# Side-chain swaps in a nanobody against a GFA family protein

The target, a GFA family protein from Gammaproteobacteria (possibly a single domain): MYQGSCLCGQIRYQLIAPIRASHCHCRMCQKQHGAAFATYVSVQLSDFQLLSGEDLLVQFQSSPGIYRGFCHCCGSSLFWRDSSSDEIAAALASFDTPYVPEQIPDIYSQSHALWCPAAQQDRSS

The starting binder, a 118-residue nanobody: EVQLVESGGGLVQPGGSLRLSCTASGMISKYNTMGWYRQAPGNQRELAATINSGGNTFYADSVKGRFTISRDKNTVYLQMNSLKPEDTAVYYCHLYEFTEDGFLVSYWGQGTQVTVSS

This is the structural model for those sequences.
Amino acid sequence: MYQGSCLCGQIRYQLIAPIRASHCHCRMCQKQHGAAFATYVSVQLSDFQLLSGEDLLVQFQSSPGIYRGFCHCCGSSLFWRDSSSDEIAAALASFDTPYVPEQIPDIYSQSHALWCPAAQQDRSS
Amino acid sequence: EVQLVESGGGLVQPGGSLRLSCTASGMISKYNTMGWYRQAPGNQRELAATINSGGNTFYADSVKGRFTISRDKNTVYLQMNSLKPEDTAVYYCHLYEFTEDGFLVSYWGQGTQVTVSS
Repeated sequence: MYQGSCLCGQIRYQLIAPIRASHCHCRMCQKQHGAAFATYVSVQLSDFQLLSGEDLLVQFQSSPGIYRGFCHCCGSSLFWRDSSSDEIAAALASFDTPYVPEQIPDIYSQSHALWCPAAQQDRSS
Repeated sequence: EVQLVESGGGLVQPGGSLRLSCTASGMISKYNTMGWYRQAPGNQRELAATINSGGNTFYADSVKGRFTISRDKNTVYLQMNSLKPEDTAVYYCHLYEFTEDGFLVSYWGQGTQVTVSS
């Protein structure tokens, strides 16, 4: 069981049974997260549970049937949701419980942020 | 539209027990969570316990081991044992669901008063 929250801590959730994770390099993820990419962990929707703070949750429809949940108070991006799927993707960076997926493939790599090319390289000090 | 009807509140002595129930009426999606929040005078509303349609539960630390949440379809129950004066609050039934369009919506009951005093 894993728990996560927004930066201000008011929105809290829990989830179980992670299915997959990915690093998404698409431009929408870059803009949504203010970051070079976003890391998501997907679970069945029945394995996701919002615990508090739903009155602060904003759900932005970024394209037909796609909702991106974030906190109105602090701005933290928390999840990505496709209405055609029985799954929800939680932002791994919002987890409070330590979790390291066995594999985190990159998706939409052709759109990667040019300022962060070394994220895939092992560098000695 | 979903409506929530609570019952079971009241006055009880410290160490006593109460059982709250809440029934959700209307059409509810298969991905939903029901639970109980509480609000004491002058405080923010806080989570007590939740249970989702898959039977997964969560308890706030302040009630863990004393409260038990359970569910039969669209009716949720909160068994409250070993009640303390600090448990005095209005208890609100809550339901949220993911609609078929994928949007999360939530509903609140009108609340039921629980008072624990000698």

The site centred on the target's stretch from L45 to Q59, flanked by strand residues Q14, Y67, R81 and I88 and loop residues S83 and D86. Numbering is sequential along each chain, not an antibody scheme.

All structures, gains, losses and ties described here were computed estimates, not measurements. Each variant was built on and compared with the incumbent, the best design up to that point. Swaps always refer to the binder.

## T33Y and F58L

T33 in CDR1 rested against target Q49, and F58 in CDR2 against target Q14 and L51. Swapping both gave a variant far inferior by the score. No reliable binding pose emerged, and the effects of enlarging one side chain and removing the other's ring could not be separated.

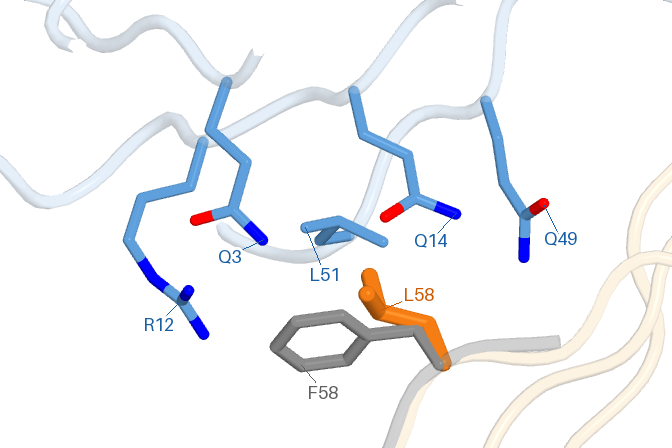
F58L laid onto the earlier pose near target Q14 and L51, with the old side chain gray, the new one orange and target residues blue. Here and below, any dashes link polar atoms that lie close in one sampled model; the text goes by what most predictions agree on, which may be fewer bonds.

## F58R

Here only the ring against target Q14 and L51 was replaced. The result was far inferior, again without a dependable pose. A flexible, charged arginine was probably a poor cover for the hydrophobic L51.

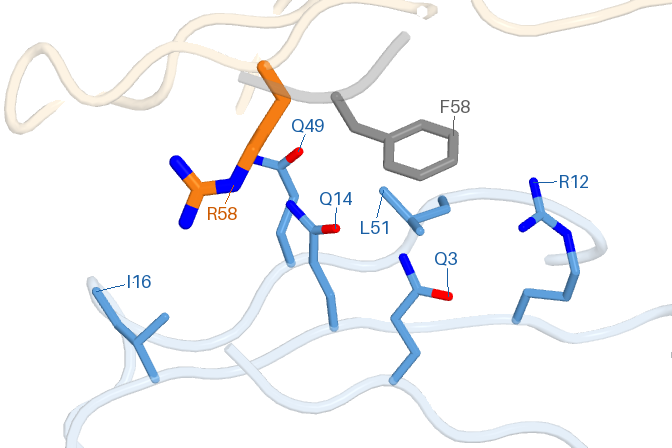
F58R with target R12, Q14 and L51.

## N52L and F98Y

N52 in CDR2 hydrogen-bonded to the backbone of target S46 and touched Q49, while F98 in CDR3 lay against target L45, F48 and I88. By the score, the pair was far inferior, and the model could not place the binder with confidence. Leucine cannot make that side-chain bond, and tyrosine brings a hydroxyl to a greasy patch, so either could have been responsible.

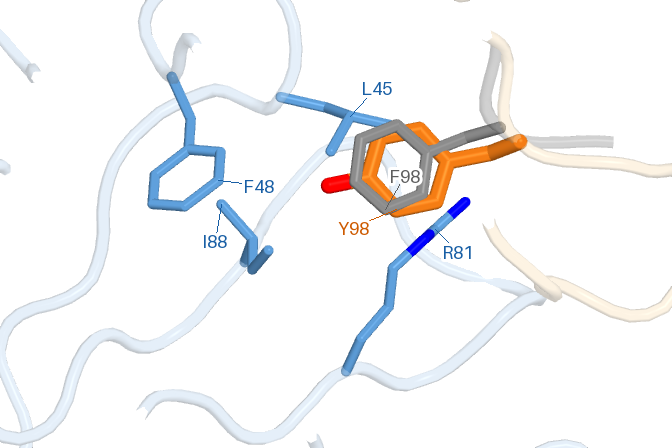
F98Y with target L45, F48, R81 and I88.

## T33N

T33, which only packed against target Q49, became asparagine. This variant was superior by the score and became the incumbent. N33 hydrogen-bonded to Q49, plausibly because the two amides offered matching donors and acceptors. Elsewhere, binder Y37 gained a bond to target E54, while binder T50 and H94 lost their bonds to Q49 and E54, and F98 lost touch with target F48.

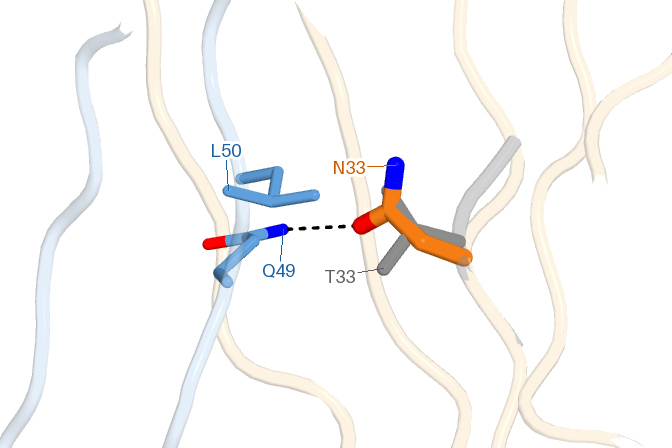
T33N with target Q49 and L50.

## I51S and T57F

In CDR2, I51 only grazed target Q49, and T57 made a backbone hydrogen bond to target Q14. The double swap proved inferior. S51 remained marginal and F57 merely brushed Q14 and Q49, without the bond, although binder F98 reached target R81. Removing isoleucine's bulk may have loosened the loop's support, but neither swap was tested alone.

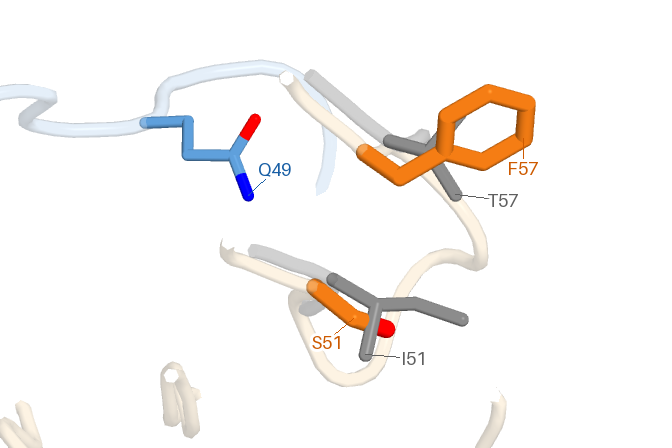
T57F and I51S with target Q49.

## S106G

S106 in CDR3 made only glancing contact with target D55. Glycine was superior by the score and was carried forward. Its backbone hydrogen-bonded to target E54, which also regained its bond to binder H94 and met binder L104, while losing H94's packing and the Y37 bond. Binder F98 returned to target F48. Dropping the side chain probably let the backbone approach the carboxylate.

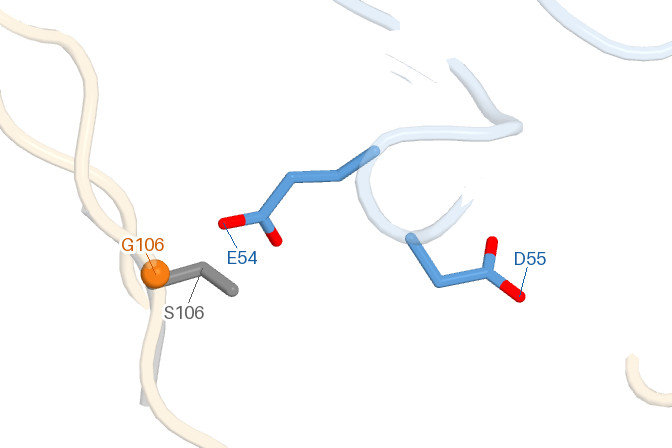
S106G with target E54 and D55.

## Y96W

Y96 in CDR3 lay against target L50 and hydrogen-bonded to its backbone. Tryptophan came out far inferior. It kept both interactions and added target F48 and Q49, but target E54 lost its bond to binder H94 and its contact with L104. The larger ring may have pushed its neighbours out of position.

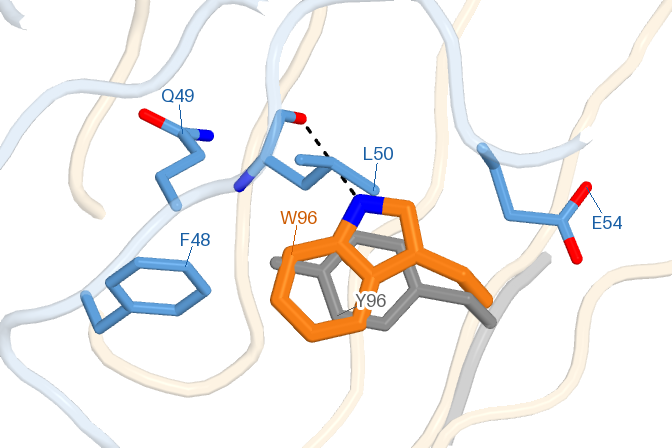
Y96W with target F48, Q49, L50 and E54.

## Y31F

Y31 in CDR1 touched target L45, S46 and D86 and hydrogen-bonded to D86. Removing its hydroxyl left the design inferior by the score. F31 kept L45 and D86 contact but lost the bond and the S46 packing, and binder N33 lost its bond to target Q49. The hydroxyl seemed to help seat CDR1.

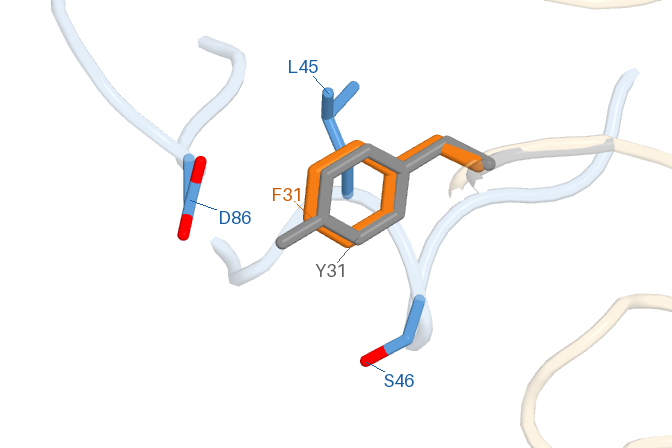
Y31F with target L45, S46 and D86.

## L104Y

L104 in CDR3 nestled among target L50, E54 and L57, with a backbone hydrogen bond to Q59. Tyrosine was far inferior and yielded no trustworthy pose. A long, rigid ring probably did not fit where the branched leucine had.

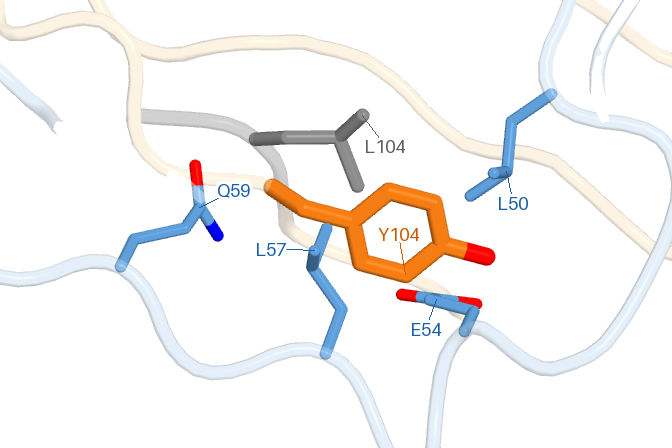
L104Y laid onto the earlier pose, with target L50, E54, L57 and Q59.

## T57L and F103R

T57 bonded to target Q14 through its backbone, and F103 in CDR3 leaned on target Q59 and Y67. Together the swaps were superior by the score, and both entered the incumbent. Binder L57 kept the backbone bond, while R103 retained only the Y67 contact. Arginine can stack on an aromatic ring and tolerates solvent, but the contacts did not explain the gain, and neither swap could be credited alone.

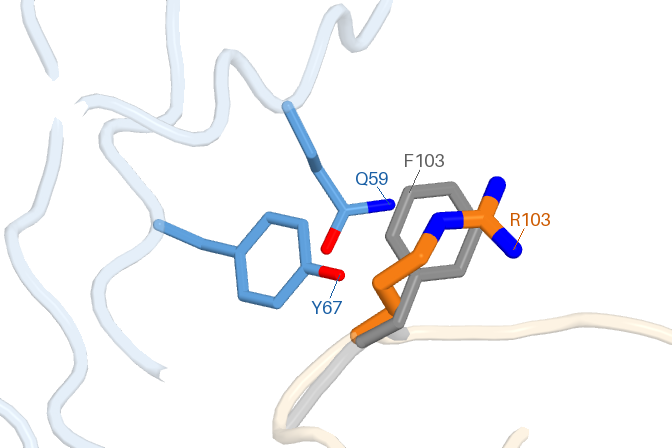
F103R with target Q59 and Y67.

## L57V and F58Y

Binder L57 held the backbone bond to target Q14, and F58 covered target Q14 and L51. The score was essentially unchanged, so the incumbent stayed. V57 and Y58 reproduced those contacts, suggesting that position 58 could accept a hydroxyl as long as the ring remained.

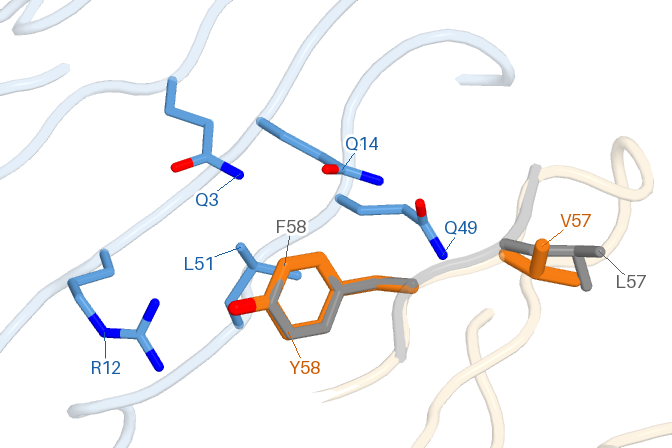
F58Y and L57V with target Q14, Q49 and L51.

## F58Q and G102E

F58 sat on target Q14 and L51, while G102 in CDR3 skimmed target Q59, Y67, R81 and S83. This variant was far inferior, with no credible pose. Loss of the ring could have sufficed, as with F58R, but replacing the loop's glycine may also have contributed.

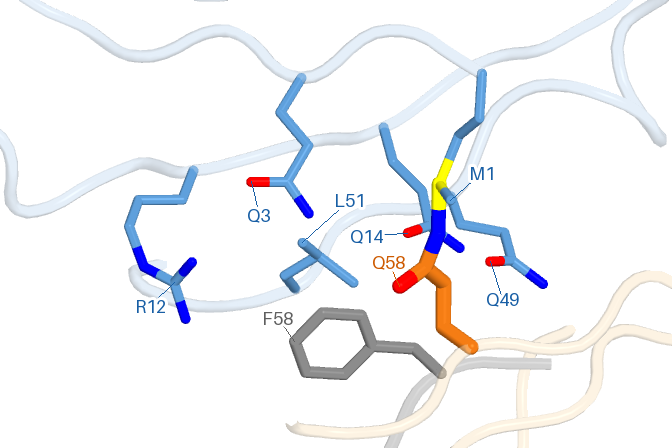
F58Q with target R12, Q14 and L51.

## Y31R

Arginine replaced the tyrosine that touched target L45 and S46 and bonded to D86. By the score it was inferior. R31 kept L45 and formed a salt bridge with D86, but lost S46. Binder N52 also slipped off target Q49, while binder D101 met target Y67. The charge pair apparently did not make up for the tyrosine's fit.

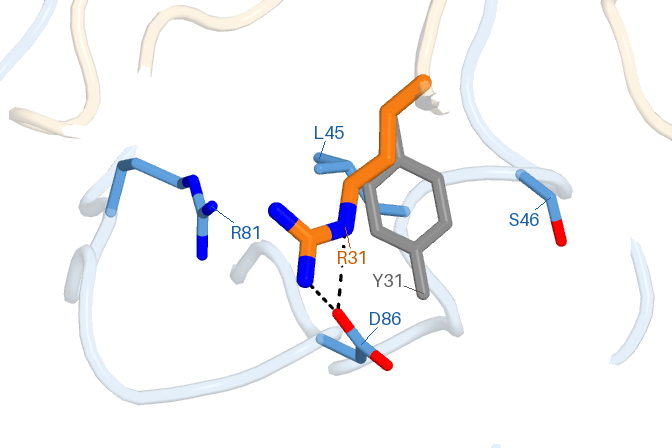
Y31R with target L45, S46, R81 and D86.

## Y31D

The same tyrosine, with its contacts to target L45, S46 and D86, became aspartate. This was inferior too. D31 touched only L45, although binder R103 picked up target Q59. A short acid beside D86 was probably unfavorable, and all three replacements suggested that this spot suited a ring and hydroxyl together.

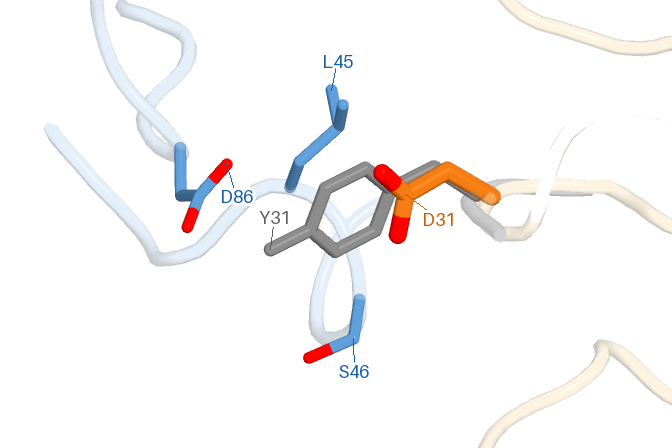
Y31D with target L45, S46 and D86.

## G102Y

G102, in faint contact with target Q59, Y67, R81 and S83, became tyrosine. The score ranked it far inferior. Yet Y102 packed against Y67, R81 and S83 and made a backbone bond to R81, and binder T50, H94 and F98 all gained contacts. These did not explain the loss, though the loop may have needed a backbone shape that favors glycine.

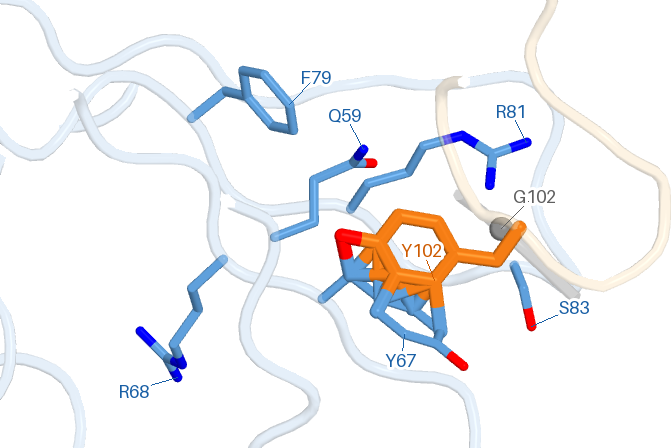
G102Y with target Q59, Y67, R81 and S83.

## L57V

Binder L57, backbone-bonded to target Q14, was shortened to valine on its own. The variant was about level with the incumbent and was not kept. V57 only brushed target Q14 and Q49, so neither leucine's extra carbon nor that bond appeared essential.

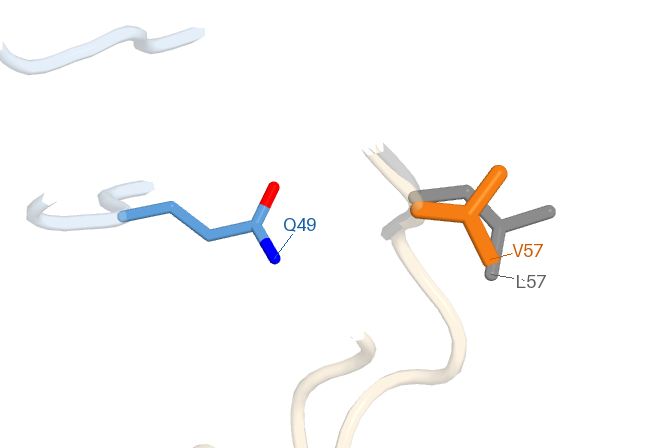
L57V with target Q49.

## N33Q and N52Y

N33 hydrogen-bonded to target Q49, and N52 touched Q49 and bonded to the target's S46 backbone. Enlarging both was far inferior by the score. Q33 bonded instead to the backbone of target L50, and Y52 to that of L45, with both packing on Q49. Binder N56 lost its bond to target S46, and binder L57 and F58 left target Q14. The added bulk, from either swap or both, probably displaced CDR2.

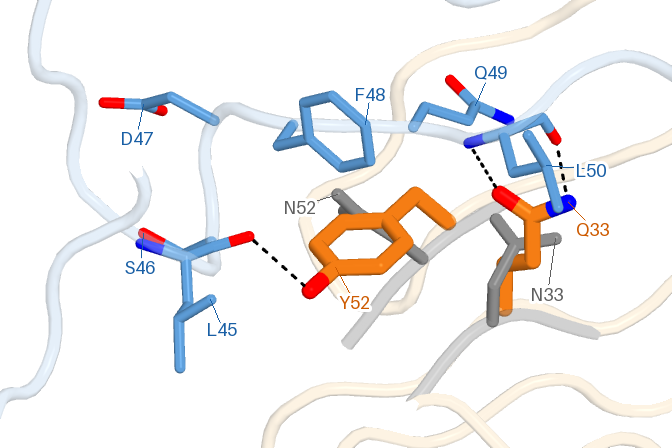
N52Y and N33Q with target L45, S46, Q49 and L50.

## T50W and L104P

T50 in CDR2 scarcely reached target Q49 and L51, whereas L104 contacted target L50, E54 and L57 and backbone-bonded to Q59. The combination was far inferior and had no convincing pose. Proline lacks a backbone NH and tryptophan may have crowded the interface, but their effects were not separated.

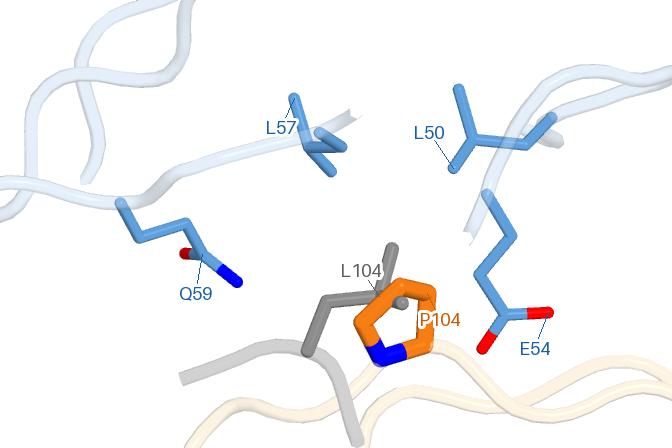
L104P with target L50, E54, L57 and Q59.

## The final design and what the predictions favor

The best design carried T33N, T57L, F103R and S106G: EVQLVESGGGLVQPGGSLRLSCTASGMISKYNNMGWYRQAPGNQRELAATINSGGNLFYADSVKGRFTISRDKNTVYLQMNSLKPEDTAVYYCHLYEFTEDGRLVGYWGQGTQVTVSS

It was far superior to the start by the score, with a confidently predicted interface.

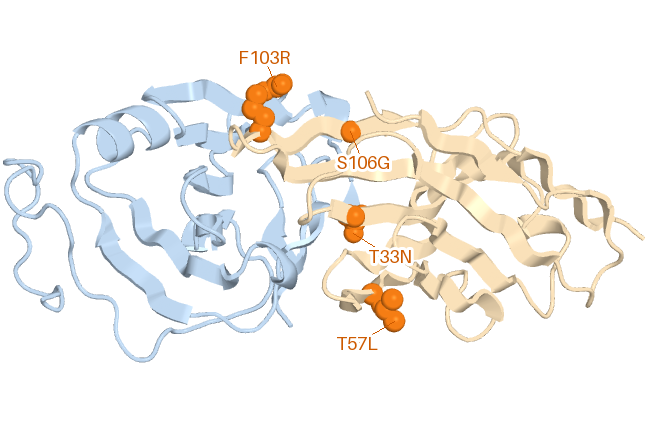
The final complex, with the target pale blue, the binder pale orange and side chains that differ from the start as orange spheres.

The predictions favor hydrophobic cover for the target's exposed nonpolar residues: an aromatic at binder 58 over L51, leucine at 104 against L50 and L57, and phenylalanine at 98 against L45, F48 and I88, though 98 was never varied alone. Framework Y37 and L47, both untested, also met target L51.

For the polar contacts, they favor tyrosine at binder 31 for target D86, tyrosine at 96 for the L50 backbone, and compact amides at 33, 52 and 56 for Q49 and the S46 backbone. Glycine at 106 suited target E54, alongside binder H94. Positions 57 and 103 looked more permissive, accepting leucine or valine at 57 and arginine at 103.

The changes to avoid are losing the ring at 58, replacing Y31, and adding bulk at 96, 102 or 104. Extra contacts alone did not ensure better predicted binding, since both Y96W and G102Y added some and were far inferior.